Interviewer: What is the target?

Designer: FliS, a bacterial flagellar export chaperone. The structures and binding effects here are all predictions, not measurements, and may be mistaken.

Interviewer: The binder is a nanobody, and both chains are numbered sequentially.

Target: MKGIKTYKEHSVSVSSNEELVLRLFEKSIVSLWEAHGYLQAEDKRSAVHPMQLSRKIFSELLACLDHDEGGELTENLHGLYLWIIREISRSGFEGDADRLEKAIEVAQSIYDGFKEAFSPQEP

Starting binder: DVQLVESGGGLVQPGGSLRLSCAASGDLSGIIEIGWYRQAPGKQRELVATIIGGVYIDYADSVKGRFTISRDNAKNTVYLQMNSLRPEDTAVYYCNADKVLPGLIFVSYWGQGTLVTVSS

Structure prediction before any mutation:
């Protein structure tokens, strides 16, 4: 996971950075599911806060990417994070729970990749 | 400032295959999503397949397992391989790219479309 190494090399300590990334993803995904529930209930107003929190988290993840040492994976993550930010905003504006669910699926896929990369110890 | 040109459409029998190409040119920096939509007569335009962030591929349920999206970065070209074609796949197929500009402004670019006709 080239993008994970890029994070590790230019932020806080390696262990702290990995834990921070996983926790930020976990918090954002939980908040997005809360917003999803509100959108399904046609309660756009209640969805605003959890959506804003998730957008802020992805903006922070975007700012932490190291474009100077990053390769193709860093560029891909940059595009994915921007896409997620856009979809969160559009789903809130349109009240579109299905659109938000797709964004959550993409976020979950990225999280699963980071979790796998941070966990493996191969004999 | 992004131009998209589709090619590869045509007439094909049910069960046949076609490969569509979308050549992208211009200022391609900031593209966050590129892919294919289609519009059948009398229907709304719908997503077929897309590449998000250069790596995440999403397909419409109706084409999963039959269509494959891919890209050749050296040629700035996105392909849609369409296998096991059905009459309901008949549509004009459009290439679409979404780009981010400074200030988190999102812009969509569309090609002119290429017609795919699947008939017995």
């Amino acid at each position: 996971m080239k993008g994970i190494k890029t994070y590790k090399e230019h932020s806080v300590s390696v262990s702290s950075n990995e834990e921070l990334v996983l926790r930020l993803f976990e918090k954002s995904i939980v908040s997005l599911w809360e917003a999803h529930g509100y959108l399904q209930a046609e309660d756009k107003r209640s969805a605003v806060h959890p959506m804003q929190l998730s957008r802020k988290i992805f903006s922070e993840l975007l700012a932490c990417l190291d474009h100077d040492e990053g390769g193709e994976l860093t560029e891909n993550l940059h595009g994915l994070y921007l896409w997620i930010i856009r979809e969160i905003s559009r789903s809130g504006f349109e009240g579109d729970a299905d659109r938000l669910e797709k964004a959550i699926e993409v976020a979950q896929s990225i999280y699963d990749g980071f979790k796998e990369a941070f966990s493996p110890q191969e004999p | 400032d992004v131009q998209l040109v589709e090619s590869g459409g045509g007439l094909v029998q049910p069960g046949g295959s076609l490969r569509l190409s979308c050549a992208a040119s211009g200022d391609l920096s900031g593209i966050i999503e590129i892919g294919w939509y289609r519009q059948a007569p009398g229907k709304q335009r719908e997503l077929v397949a897309t590449i998000i962030g250069g790596v995440y591929i999403d397909y419409a349920d109706s084409v999963k397992g039959r269509f494959t999206i891919s890209r050749d970065n050296a040629k700035n070209t996105v392909y849609l391989q369409m296998n096991s074609l059905r009459p309901e796949d008949t549509a004009v197929y459009y290439c679409n790219a979404d780009k981010v500009l400074p200030g988190l402004i999102f812009v969509s670019y569309w090609g002119q479309g290429t017609l795919v006709t699947v008939s017995s």

Where does it sit?

Designer: On a helical surface. Binder I32, I52, V55 and V100 cover a largely nonpolar patch around target L80, L82 and W83. Binder E33 and D98 pair with target R86, while binder Y56 lies against target V106 and S109, and binder D58 pairs with target K102.

Interviewer: Take G53F, in CDR2. The glycine grazes target N76, G79 and L80. What's the predicted effect on binding?

Designer: Negative, and strongly so. The variant has no reliable docked position. There is probably no room for a ring so close to the helix.

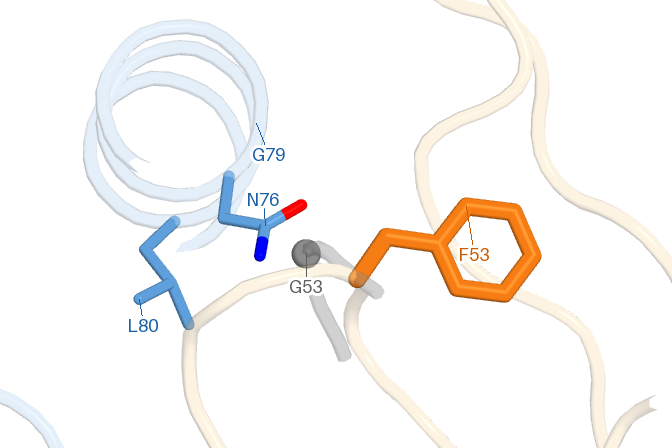
G53F overlaid on the earlier pose near target N76, G79 and L80, with the old side chain gray, the new one orange and target residues blue. The close-ups each come from a single predicted structure, whose polar contacts are dashed; the description keeps to bonds found in a majority of the models.

Interviewer: If G53A goes into that same spot, is the modelled complex more or less stable?

Designer: Much less stable, again with an uncertain placement. Even a methyl group may be too much, or the loop may need a backbone shape that only glycine adopts easily.

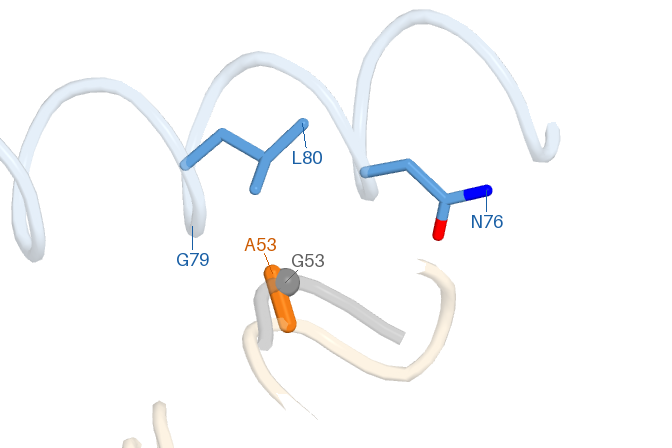
G53A with target N76, G79 and L80.

Interviewer: In CDR3, D98 rests against target R86 and forms a salt bridge with it. Does D98E leave predicted binding intact?

Designer: Yes, and it improves it. E98 keeps R86 and adds a salt bridge to target R90, likely because the extra methylene lets the charge reach both. This becomes the working design.

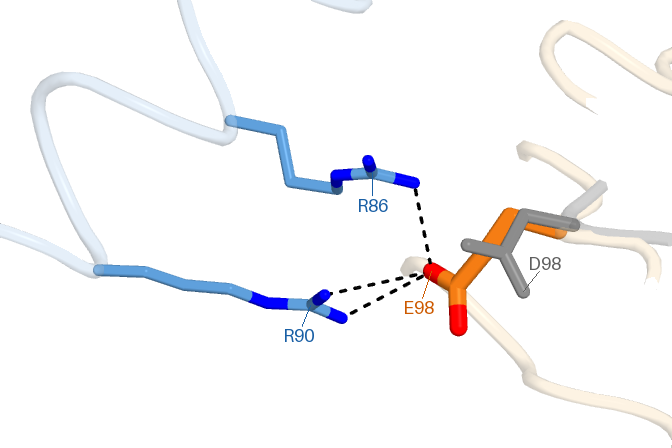
D98E with target R86 and R90.

Interviewer: My colleague thinks G53P, replacing the glycine beside target N76, G79 and L80, binds more poorly than the working design. Is that true?

Designer: The prediction agrees, by a wide margin. No trustworthy pose emerges. Proline adds bulk and restricts the backbone, and either could disturb this loop.

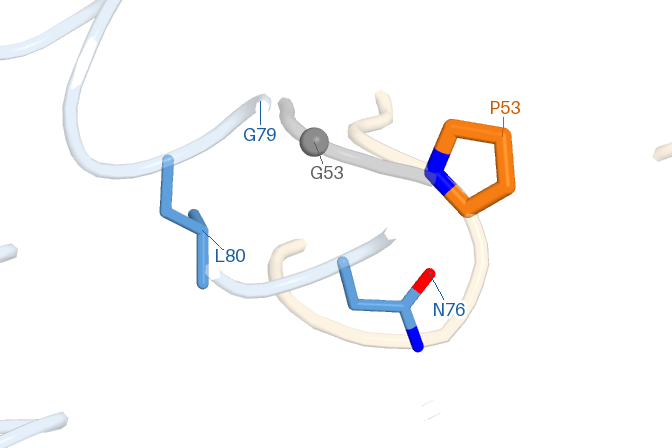
G53P overlaid on the earlier pose near target N76, G79 and L80.

Interviewer: F106 in CDR3 lies against target R86. What's the predicted effect of F106L?

Designer: Sharply negative. The binder's placement becomes doubtful. A flat aromatic ring may suit the arginine in a way that branched leucine cannot.

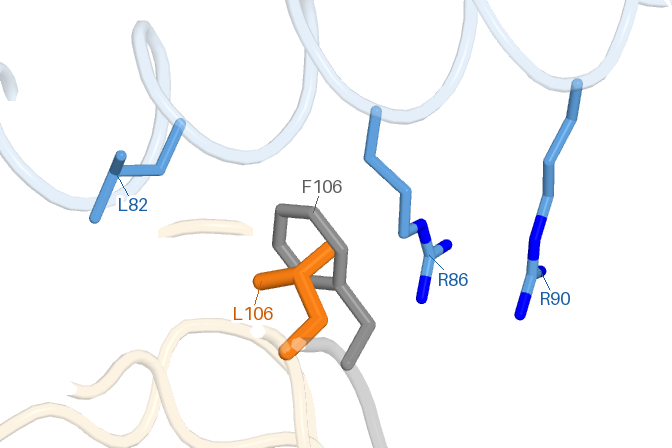
F106L with target L82, R86 and R90.

Interviewer: L104, also in CDR3, only brushes target L82. With L104Y, is the complex more or less stable?

Designer: More stable, as modelled. Y104 contacts target L62 and L82, so the longer ring seems to cover nonpolar surface that leucine leaves unused. The change is kept.

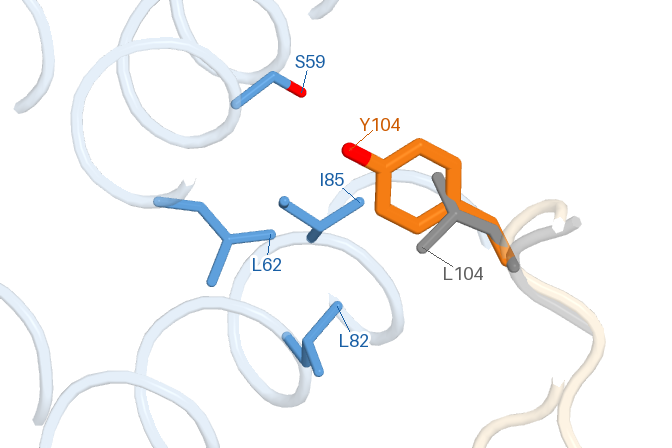
L104Y with target S59, L62, L82 and I85.

Interviewer: E33 in CDR1 touches target W83, hydrogen-bonds to it and forms a salt bridge with R86. Does binding survive E33D?

Designer: Yes, and it is predicted to improve, so D33 is carried forward. It keeps all those interactions. Binder I32 shifts from target G79 to R86, and binder E98 loses its packing against R86 while retaining the salt bridge. The shorter acid may fit more snugly, though the contacts don't clearly explain the gain.

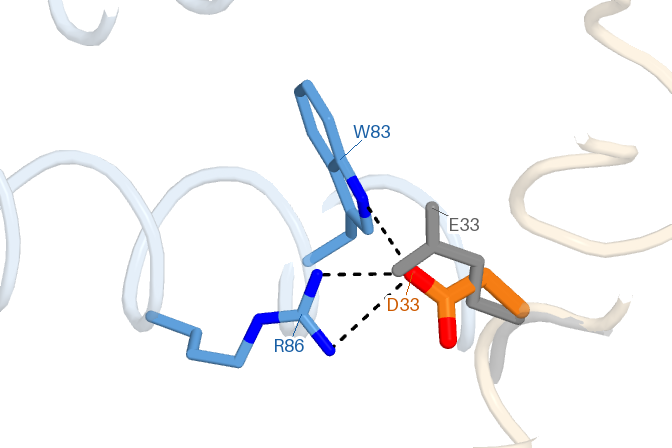
E33D with target W83 and R86.

Interviewer: Is my colleague right that G53D, at the glycine skimming target N76, G79 and L80, weakens binding?

Designer: Yes, greatly, according to the prediction. The variant finds no dependable pose. Like the other replacements, aspartate puts a side chain where there seems to be room for none.

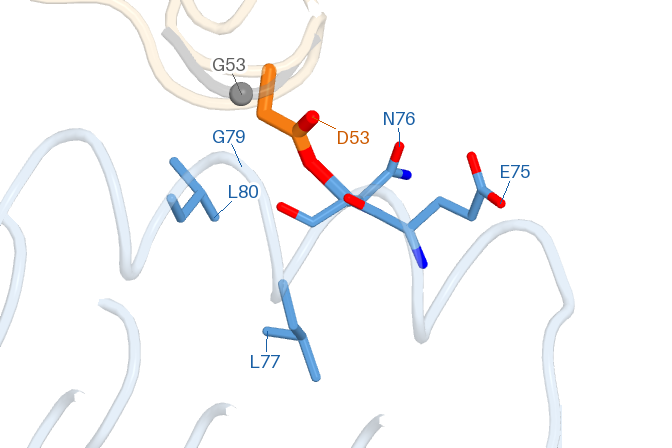
G53D with target E75, N76, L77, G79 and L80.

Interviewer: What about F106W, enlarging the ring that lies on target R86?

Designer: The predicted effect is strongly negative. W106 touches target L82 and R86, but binder Y104 loses target L62, and binder I32 moves from R86 back to G79. The larger ring may displace its neighbors. Given the leucine result, this position seems to need both phenylalanine's shape and its size.

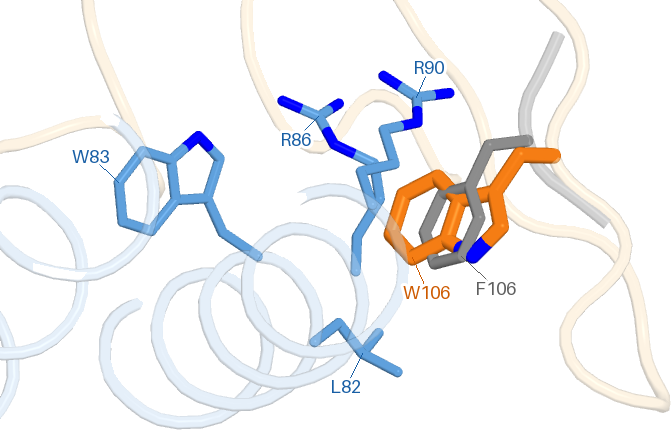
F106W with target L82, W83, R86 and R90.

Interviewer: V100 in CDR3 sits against target L82. Does V100A make the complex more or less stable?

Designer: More stable in the prediction, and it joins the working design. A100 still touches L82, while binder Y104 trades target L62 for I85. Trimming the valine may let the loop settle differently against the helices.

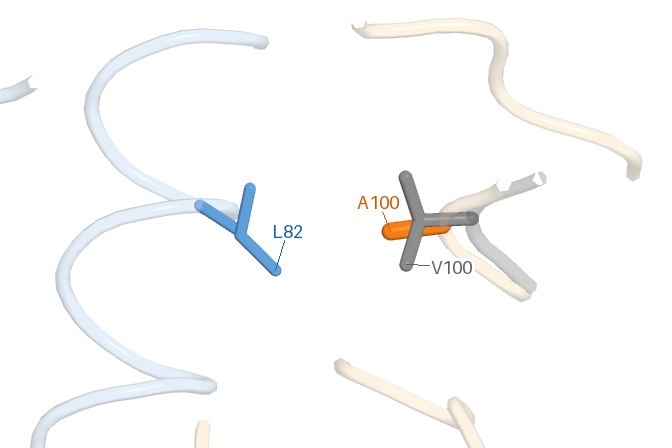
V100A with target L82.

Interviewer: Y104 now hydrogen-bonds to target S59 and rests on L82 and I85. Does Y104M leave binding intact?

Designer: No, it severely impairs predicted binding. Methionine keeps L82 and I85 but loses the bond to S59, suggesting that nonpolar contact alone falls short.

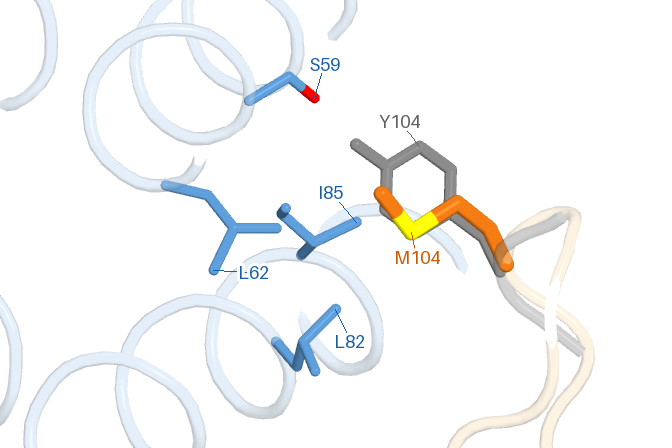
Y104M with target S59, L62, L82 and I85.

Interviewer: My colleague expects weaker binding from Y104H, which replaces the same tyrosine on S59, L82 and I85. Your opinion?

Designer: The prediction sides with your colleague. Histidine retains only I85. Its smaller ring probably cannot span the distance between the nonpolar patch and the serine.

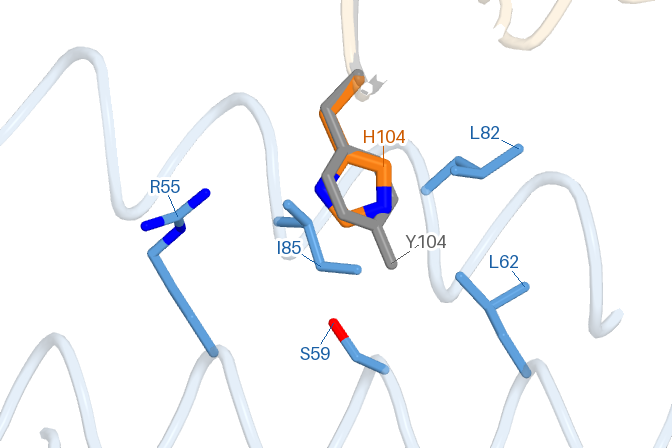
Y104H with target R55, S59, L62, L82 and I85.

Interviewer: And Y104R, against those same three target residues? In a word?

Designer: Negative, with a large predicted loss. Arginine keeps the S59 hydrogen bond and touches both L82 and I85, although binder A100 loses target L82. Matching tyrosine's contacts is evidently not enough. A flexible, charged chain may suit this greasy surface less well than a rigid, neutral ring.

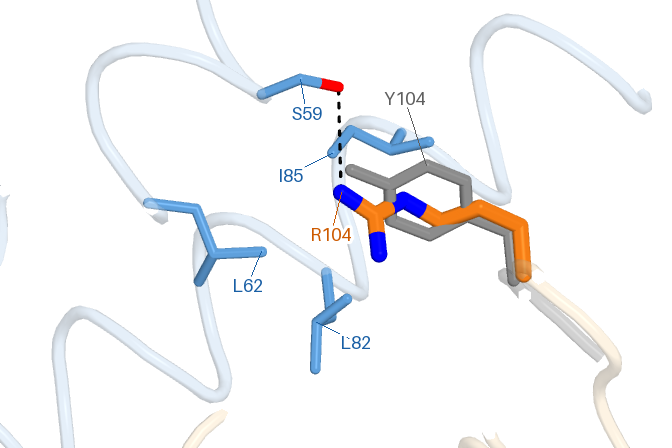
Y104R with target S59, L62, L82 and I85.

Interviewer: With A100 now in place, the glycine at 53 still grazes target N76, G79 and L80. Does G53D make this complex more or less stable?

Designer: Far less stable, as computed, and without a credible pose. The change in CDR3 apparently does nothing to relax the constraint in CDR2.

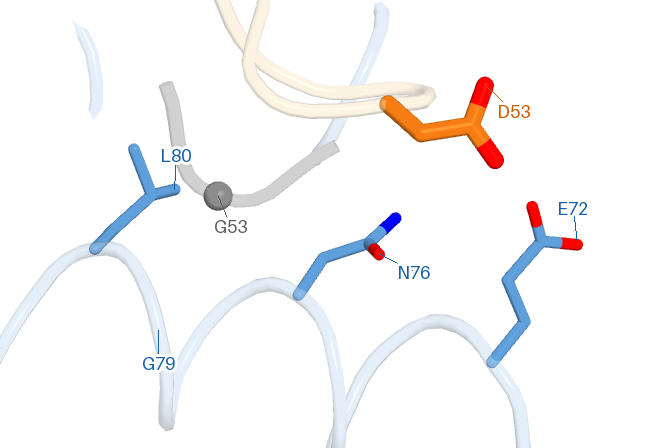
G53D overlaid on the earlier pose near target E72, N76, G79 and L80.

Interviewer: Its neighbor G54 lightly touches target N76. Does G54S preserve binding?

Designer: No, predicted binding is impaired, though less than by the changes at 53. Serine makes the same faint contact, so the contacts don't explain the loss. The loop may prefer glycine's flexibility here too.

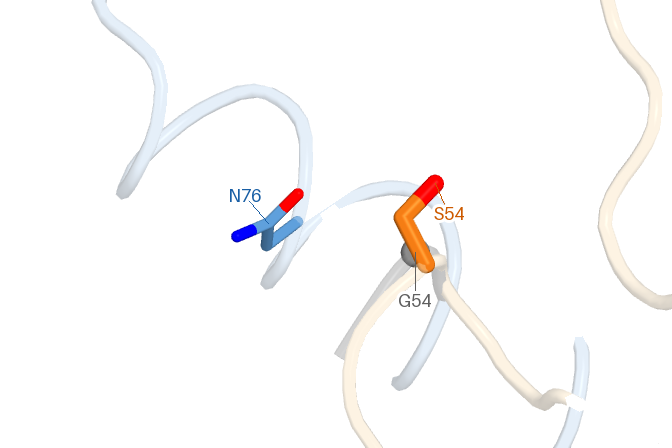
G54S with target N76.

Interviewer: Which design comes out best overall?

Designer: The one carrying E33D/D98E/V100A/L104Y. Its interface is confidently modelled, and it is predicted to bind far better than the starting nanobody.

Final binder: DVQLVESGGGLVQPGGSLRLSCAASGDLSGIIDIGWYRQAPGKQRELVATIIGGVYIDYADSVKGRFTISRDNAKNTVYLQMNSLRPEDTAVYYCNAEKALPGYIFVSYWGQGTLVTVSS

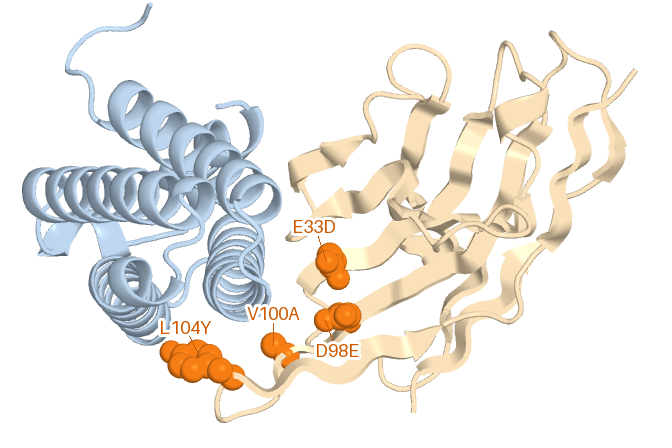
The whole final complex, with the target pale blue, the binder pale orange and side chains that differ from the start shown as orange spheres.

Interviewer: So what does this target want from a binder?

Designer: The predictions favor acids of the appropriate length facing its arginines: aspartate at binder 33 for target W83 and R86, and glutamate at 98 for R86 and R90. Around target L82, they favor a small alanine at 100, a tyrosine at 104 that covers L82 and I85 while bonding to S59, and a phenylalanine at 106 against L82 and R86. Binder I32, I52, V55, Y56 and D58 supply the remaining packing and a salt bridge, but their alternatives are untested.

The predictions argue against replacing the glycine at 54 with serine, exchanging the tyrosine at 104 for methionine, histidine or arginine, and shrinking or enlarging the phenylalanine at 106. Above all, they favor keeping glycine at 53, where every side chain tried costs the binder its reliable pose.